# Editing a minibinder against a Tubby C-terminal domain-containing protein

Our target is a Tubby C-terminal domain-containing protein from *Paenibacillus*.

Target sequence: MKVYTYAPPKLKASAKRIVVRDETGAMACSFQRVYANKVVQAGNYLFDIDWSAQVDAYSPDGKLLFQCRKTTPWLGRPRFAVHCCDSLDSYPVTFTSWQKLAPSFEIIYDGQRFFIKKELLDRAAFMLGNQVLARWSFKPVDGFKARLEIEAECPIQEPEFFVALFHCLFHIGN

Starting minibinder: NKKIIYIILVILKRMYEKIKLFIYVKENDDDDDDDDDEMVKVLKVILYYVIKYYKKLYKIYLQ

In silico complex, binder last:
Amino acid sequence: MKVYTYAPPKLKASAKRIVVRDETGAMACSFQRVYANKVVQAGNYLFDIDWSAQVDAYSPDGKLLFQCRKTTPWLGRPRFAVHCCDSLDSYPVTFTSWQKLAPSFEIIYDGQRFFIKKELLDRAAFMLGNQVLARWSFKPVDGFKARLEIEAECPIQEPEFFVALFHCLFHIGN
Amino acid sequence: NKKIIYIILVILKRMYEKIKLFIYVKENDDDDDDDDDEMVKVLKVILYYVIKYYKKLYKIYLQ
């Protein structure tokens, strides 16, 4: 199991680049929220607009690897997608629940169906069937620190994938 | 109409509070990070107009 930690922005509208560290304290990846421009950012902040979002995640050398996007149609629920920037593939993340307290999602990635389940107390799980392959948690009482755990048997080992996904889904929100 | 003016005053007050919060958080951030510096400049310009129009509309509302 590999463990990663980071401190999310104090304000969710911030475009601050966040460093994600491994257990040794070394930089494992980074990510940031991206806006079309600063006026859009200001407007989103002032009016609490979260209809769209983009989270870009970078390798330690600054290469953009994964991008998670949120869009909201006129009618219906927000739509999410993870973009793999190397392959230019886009993987929709679709709701599998209709309630907001414990939302769940699915993503079909490389032919496998994964489930993403939001748990109470700011925790989330990434699953294949009943097997938990990765976990995300955010603890305000510990100084606003987020923790990402990726199991060795998980077919996705890039922390960039998970931070883009979990930050967009659960810190910015759905 | 006074109802519309009141709604606008509530919106301006909320904007004032959110701008002050964002600036406060950025000024007390130890990271020396300039990712949001241009946003802060935009918010400061907006703050000037929020205060200006709040004062004008509040006088009209009291009449």
């Amino acid at each position: 199991m590999k463990v990663y930690t980071y401190a999310p922005p104090k304000l969710k509208a911030s475009a601050k680049r966040i460093v994600v560290r491994d257990e040794t304290g070394a930089m494992a990846c980074s990510f940031q929220r991206v806006y079309a421009n600063k006026v859009v950012q200001a407007g989103n902040y002032l009016f609490d607009i979260d209809w769209s979002a983009q989270v870009d995640a970078y390798s330690p050398d600054g290469k953009l690897l994964f991008q998670c996007r949120k869009t909201t149609p006129w009618l219906g629920r927000p739509r999410f997608a993870v973009h793999c920037c190397d392959s230019l593939d886009s993987y929709p993340v679709t709701f599998t629940s209709w309630q907001k307290l414990a939302p769940s999602f699915e993503i079909i990635y490389d032919g496998q169906r994964f489930f993403i389940k939001k748990e109470l107390l700011d925790r989330a799980a990434f699953m294949l069937g009943n097997q938990v392959l990765a976990r995300w948690s955010f603890k305000p009482v510990d100084g606003f620190k987020a923790r990402l755990e990726i199991e060795a048997e998980c077919p996705i080992q890039e922390p960039e994938f998970f931070v883009a996904l979990f930050h967009c889904l659960f810190h910015i929100g759905n | 109409n006074k109802k519309i003016i009141y709604i606008i005053l509530v919106i301006l007050k909320r904007m004032y509070e959110k701008i002050k919060l964002f600036i406060y958080v950025k000024e007390n951030d130890d990271d020396d990070d300039d990712d949001d510096d241009e946003m802060v400049k935009v918010l400061k310009v907006i703050l000037y107009y929020v205060i200006k129009y709040y004062k004008k509309l509040y006088k009209i509302y009291l009449q």

Every structure and binding effect here comes from computation rather than experiment.

## Met39Phe

We begin in the binder's second helix with Met39Phe, which ranks higher than the starting design. Methionine lies against target Gln41, Ala42 and Tyr45; phenylalanine keeps Gln41 and Ala42 and meets Lys38 in place of Tyr45. A rigid, nonpolar ring may cover this face of the target helix better than a flexible chain. This variant becomes the parent sequence, on which we build.

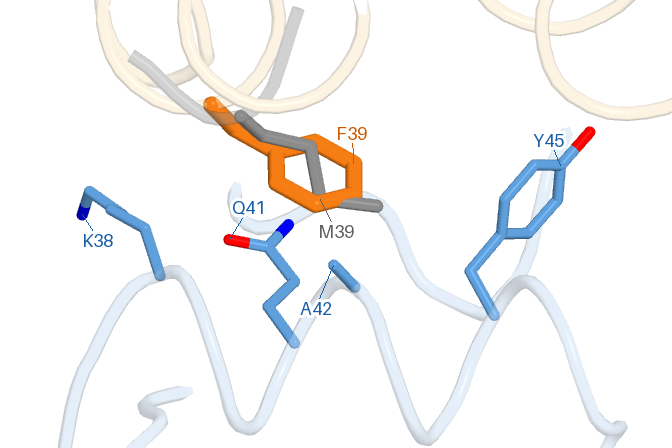
Met39Phe beside target Lys38, Gln41, Ala42 and Tyr45, with the old side chain gray, the new one orange and target residues blue. Here and below, any dashes link polar atoms that lie close in one sampled model; the text counts only contacts that most of the models share.

## Phe22Trp

In the first helix, Phe22Trp underperforms the parent sequence in silico. The larger ring still touches target Leu11, Ser14 and Tyr45, and adds Ala13. Elsewhere, though, binder Asp35 lets go of target Lys16 and Arg17, and binder Asp36 loses its hydrogen bond to target Ser14. Perhaps the added bulk unsettles that neighboring patch. We keep Phe22.

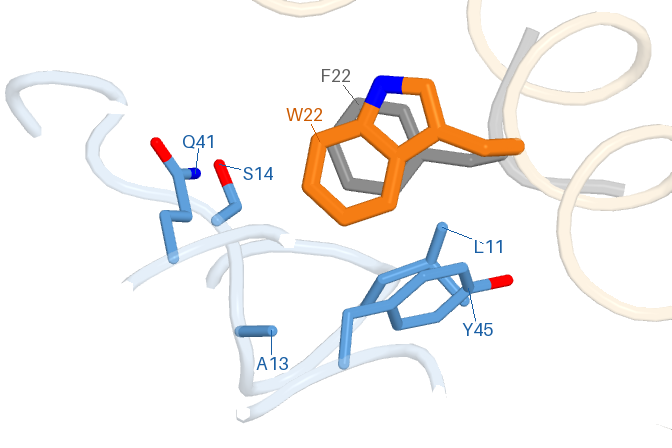
Phe22Trp with target Leu11, Ala13, Ser14, Gln41 and Tyr45.

## Lys18Val

Lys18Val, a turn earlier, is predicted to diminish binding sharply. The lysine rests against target Tyr45 and Leu46, hydrogen-bonds to the Tyr45 backbone and forms a salt bridge with Asp48. Valine has neither the reach nor the charge, a likely explanation, although the variant cannot be placed reliably on the target. Lys18 stays.

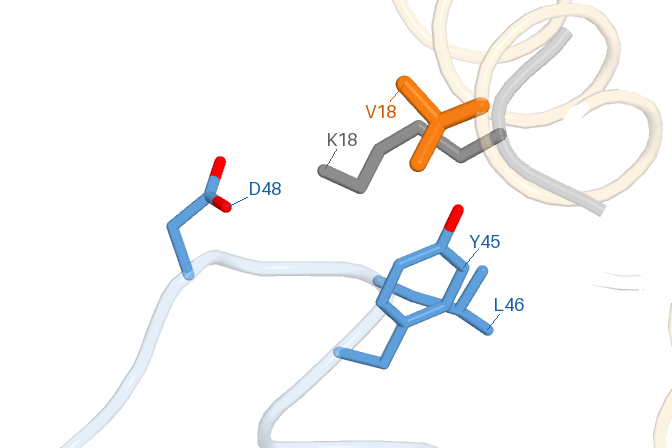
Lys18Val laid onto the parent's pose, near target Tyr45, Leu46 and Asp48.

## Asp35Asn

Near the start of the second helix, Asp35Asn is predicted to boost binding. Aspartate touches target Lys16 and hydrogen-bonds to the Arg17 backbone. Asparagine bonds instead to target Gln32 and the Ala15 backbone, while binder Asp33 takes over the Arg17 bond. Removing a charge may ease repulsion in this very acidic stretch of the binder. We carry Asn35 forward.

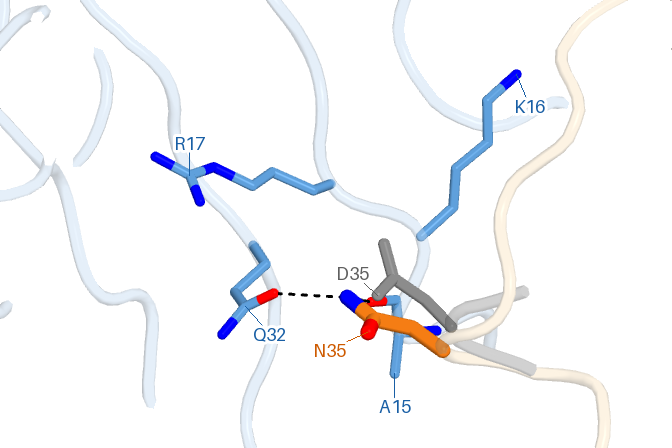
Asp35Asn among target Ala15, Lys16, Arg17 and Gln32.

## Asn35Gln, Asp36Ala and Phe39Trp

Combine Asn35Gln, Asp36Ala and Phe39Trp, and the variant ranks far lower, with no trustworthy bound structure. Alanine cannot reproduce the side-chain hydrogen bonds of binder Asp36 around target Ser14, Ala15 and Gln41, and the other edits enlarge side chains already touching the target. Any of these could be responsible, and none is kept.

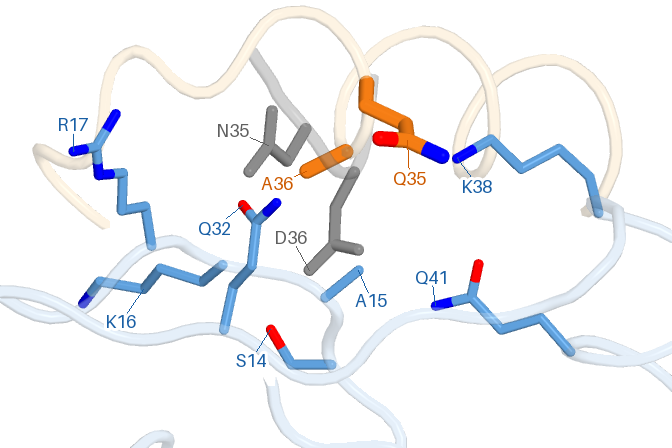
Asp36Ala and Asn35Gln overlaid on the parent's pose, with target Ser14, Ala15, Gln32 and Gln41.

## Asp32Pro, Val40Ala and Val42Phe

Together, Asp32Pro, Val40Ala and Val42Phe outperform the parent sequence in silico. Binder positions 32, in the loop, and 40, in the second helix, make no lasting target contact before or after. At 42, valine only grazes target Lys38 and Ala42, whereas phenylalanine settles against both and against Val39.

Binder Glu38 also gains a salt bridge to target Lys38, and binder Phe22 and Asp31 gain backbone hydrogen bonds to target Tyr45 and Lys16, respectively, though the bond to target Gln32 and some packing at Ser14 disappear. The new ring is a tempting explanation, but proline could stiffen the loop and alanine could favor the helix. All three enter the parent sequence.

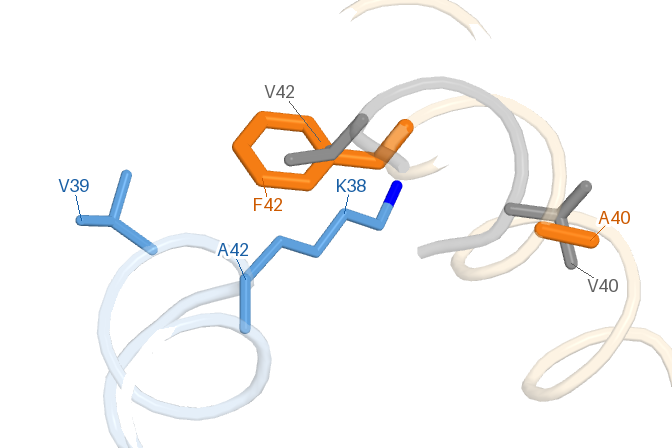
Val42Phe and Val40Ala with target Lys38, Val39 and Ala42.

## Asp33Glu

Back in the loop, Asp33Glu ranks lower. Aspartate sits against target Lys16 and hydrogen-bonds to the Arg17 backbone; glutamate merely brushes Arg17. Binder Asp31 also loses its backbone bond to target Lys16. Since the charge is unchanged, side-chain length seems to matter here, and we keep aspartate.

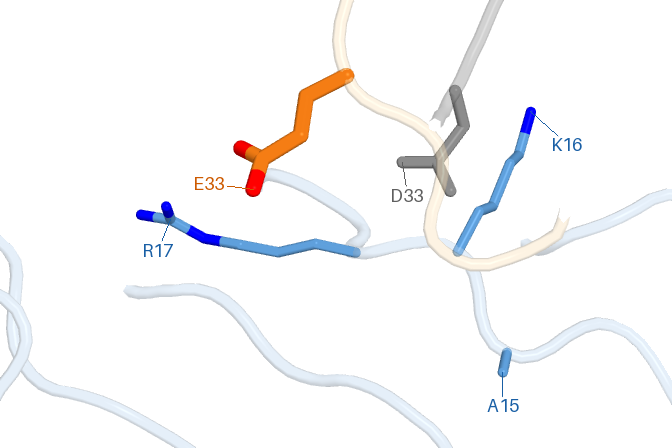
Asp33Glu next to target Ala15, Lys16 and Arg17.

## Lys18Ile, Leu21Arg and Glu38Trp

The variant carrying Lys18Ile, Leu21Arg and Glu38Trp underperforms badly in silico, and its placement is uncertain. It removes the binder's salt-bridge partners for target Asp48 and Lys38, and puts a charge where leucine skims target Leu11 and Tyr45. Given Lys18Val, losing the lysine may be enough, but we cannot separate the effects. The parent sequence stands.

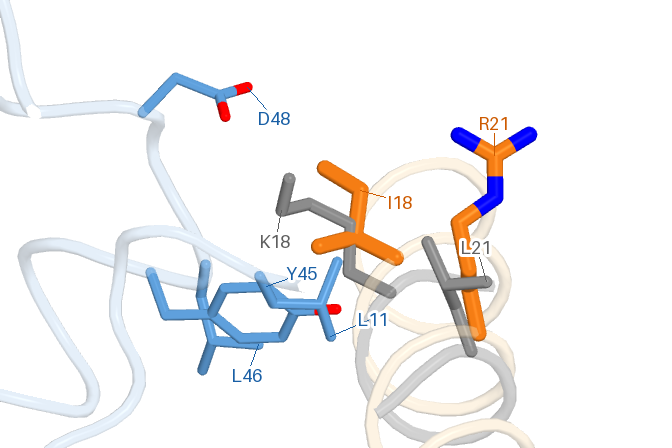
Lys18Ile and Leu21Arg laid onto the parent's pose, beside target Leu11, Tyr45, Leu46 and Asp48.

## Glu38Asp, Phe39Ile and Phe42Val

Glu38Asp, Phe39Ile and Phe42Val all shrink side chains on the second helix, and jointly they are predicted to diminish binding. Aspartate touches target Lys38 without the salt bridge, isoleucine keeps target Gln41 and Ala42 but misses Tyr45, and valine gives up target Val39 and Ala42. Binder Asp31 also loses its salt bridge to target Lys16. Thinner coverage of the target helix probably contributes, and we leave these edits behind.

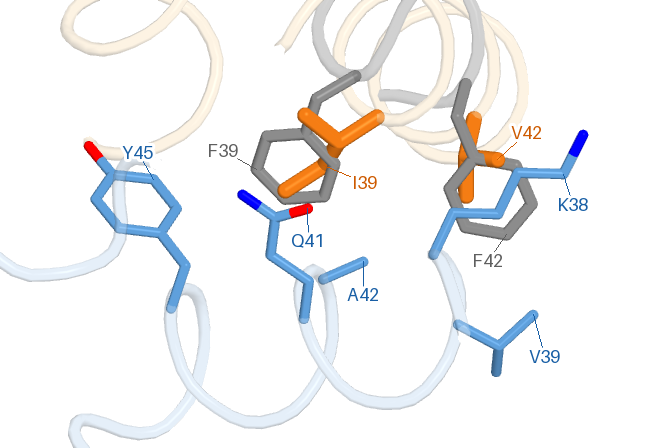
Phe39Ile and Phe42Val facing target Lys38, Val39, Gln41, Ala42 and Tyr45.

## Met15Tyr, Asp31Val and Asp33Tyr

With Met15Tyr, Asp31Val and Asp33Tyr, the design ranks much lower. On the first helix, tyrosine keeps methionine's contact with target Leu46 and adds Phe47. In the binder loop, however, position 31 loses its salt bridge and backbone bond to target Lys16, and position 33 its bond to the target's Arg17 backbone. Those polar losses plausibly outweigh the added packing. Nothing carries forward.

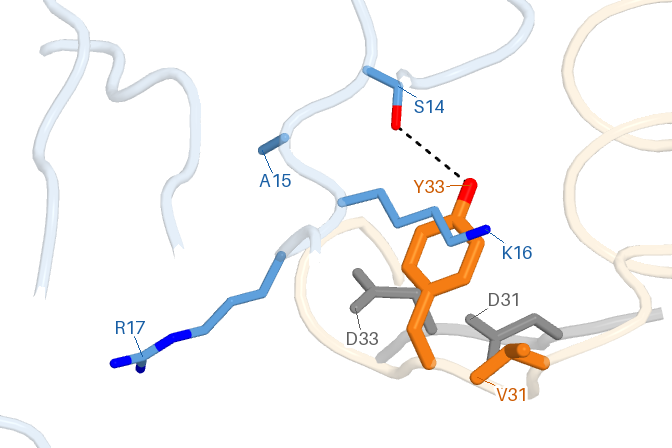
Asp33Tyr and Asp31Val alongside target Ser14, Ala15, Lys16 and Arg17.

## Ile7Lys

Ile7Lys, early in the first helix, ranks about level with the parent sequence. Neither side chain stays in touch with the target, which may be why such a different residue is tolerated. We retain isoleucine.

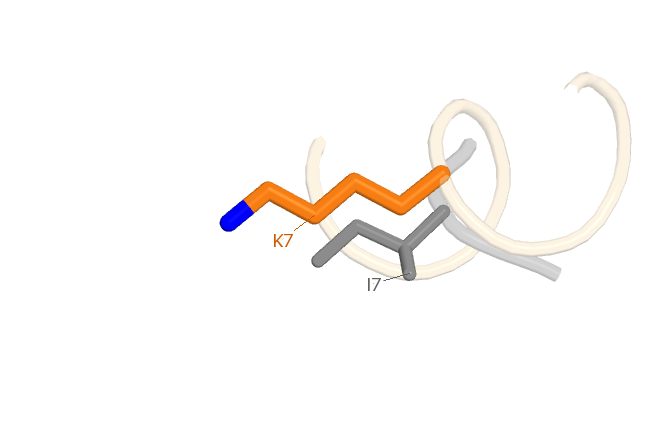
Ile7Lys, with no target residue near enough to draw.

## Lys18Leu, Leu21His and Phe39Asn

Now take Lys18Leu, Leu21His and Phe39Asn, which are predicted to diminish binding greatly. With no dependable complex to inspect, we reason from the parent sequence: leucine cannot pair with target Asp48, and asparagine is a small, polar substitute for the ring lying on the target helix. Histidine replaces only a glancing contact. The individual costs are unknown, and we keep none of these edits.

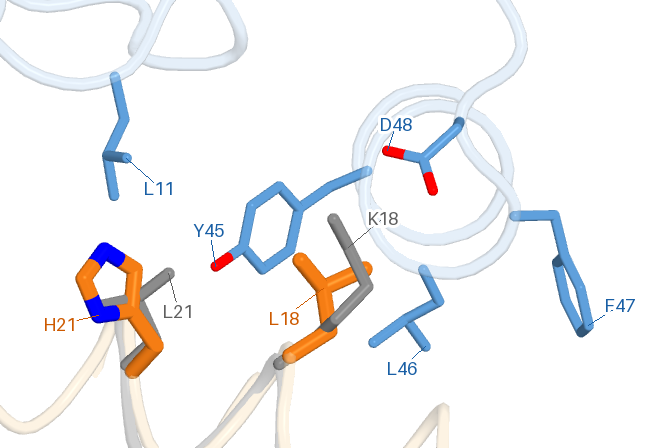
Lys18Leu and Leu21His superimposed on the parent's pose, near target Leu11, Tyr45, Leu46 and Asp48.

## Phe39Gln

On its own, Phe39Gln underperforms by a wide margin in silico. In the current parent sequence, the ring covers target Gln41, Ala42 and Tyr45. Glutamine touches target Lys38, Gln41 and Ala42 and even hydrogen-bonds to the Lys38 backbone, but it leaves Tyr45. The salt bridge to target Lys38 also goes, as do loop hydrogen bonds to target Lys16 and Arg17. New polar contacts apparently cannot make up for the ring, so Phe39 stays.

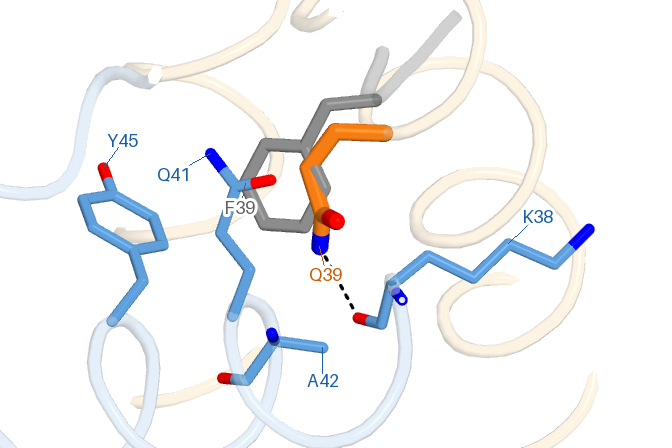
Phe39Gln with target Lys38, Gln41, Ala42 and Tyr45.

## Phe39Ser

Phe39Ser ranks far lower than the parent sequence too. Serine hydrogen-bonds to target Gln41 and the Lys38 backbone, but no longer covers Ala42 or Tyr45, and binder Asp31 loses its salt bridge to target Lys16. Again, nonpolar surface seems worth more here than hydrogen bonding, and we keep phenylalanine.

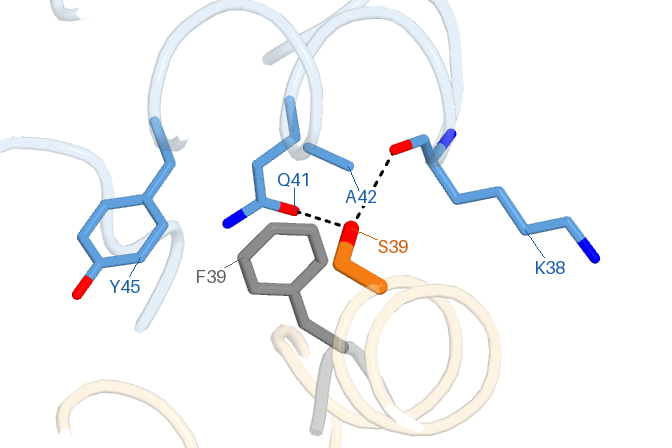
Phe39Ser opposite target Lys38, Gln41, Ala42 and Tyr45.

## Phe39Lys

At the same position, Phe39Lys is predicted to diminish binding severely. No convincing bound arrangement emerges, so we can only infer that a flexible, positive side chain is a poor match for a largely nonpolar patch beside target Lys38. The parent sequence is unchanged.

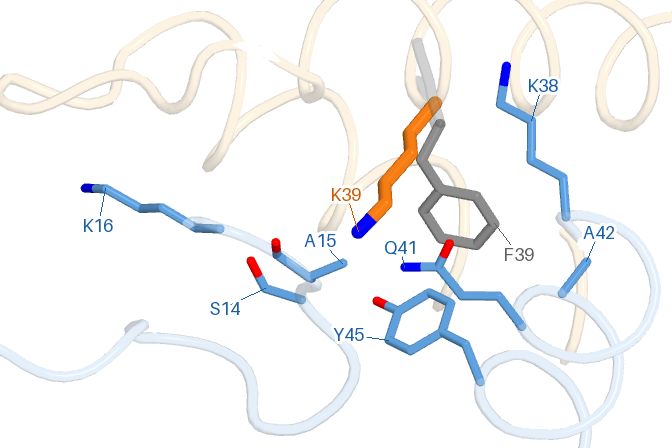
Phe39Lys laid onto the parent's pose, with target residues including Lys38, Gln41, Ala42 and Tyr45.

## Asn35Lys

Asn35Lys leaves predicted binding essentially unchanged. Lysine still touches target Ala15 but lacks asparagine's hydrogen bond to its backbone. That bond thus looks dispensable, suggesting that the earlier gain here came from removing aspartate's negative charge. Asn35 remains.

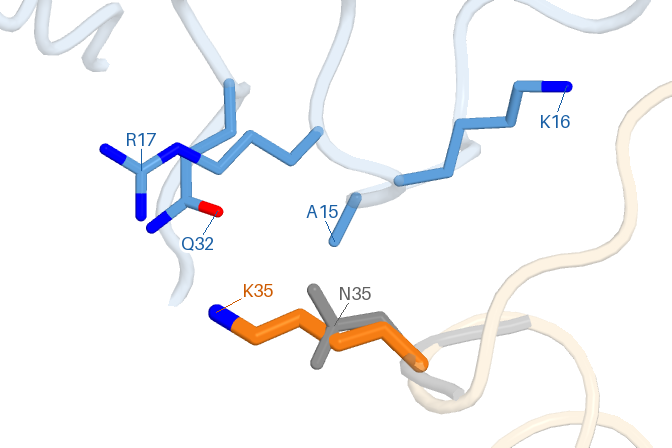
Asn35Lys near target Ala15, Lys16, Arg17 and Gln32.

## Asp32Pro, Asp35Asn, Met39Phe, Val40Ala and Val42Phe together

Our best design carries these five edits and far outperforms the starting minibinder in silico, with a confidently predicted interface.

Final sequence: NKKIIYIILVILKRMYEKIKLFIYVKENDDDPDDNDDEFAKFLKVILYYVIKYYKKLYKIYLQ

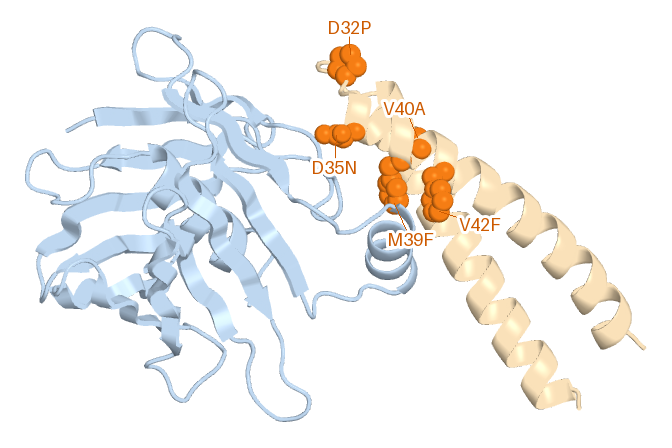
The whole final complex, with the target pale blue, the binder pale orange and side chains that differ from the start as orange spheres.

So what does this target want? On the binder's first helix, the predictions favor Lys18, which lies along target Tyr45 and Leu46 and joins binder Arg14 in pairing with target Asp48. Around it, nonpolar binder residues 15 and 19, with 46 from the second helix, cover target Leu46, while binder Phe22 and Val25 meet target Leu11.

On the second helix, they favor phenylalanine at 39 and, less certainly because it is never tested alone, at 42, both over target Ala42, with binder Glu38 pairing with target Lys38. In and beside the binder loop, they favor short acidic side chains at 29, 31, 33 and 36, facing target Ser14 through Arg17, but asparagine or lysine at 35.

The predictions argue against aliphatic replacements for binder Lys18, polar or charged residues at 39, extra bulk at 22 or 33, and stripping the loop of the aspartates that hold target Lys16.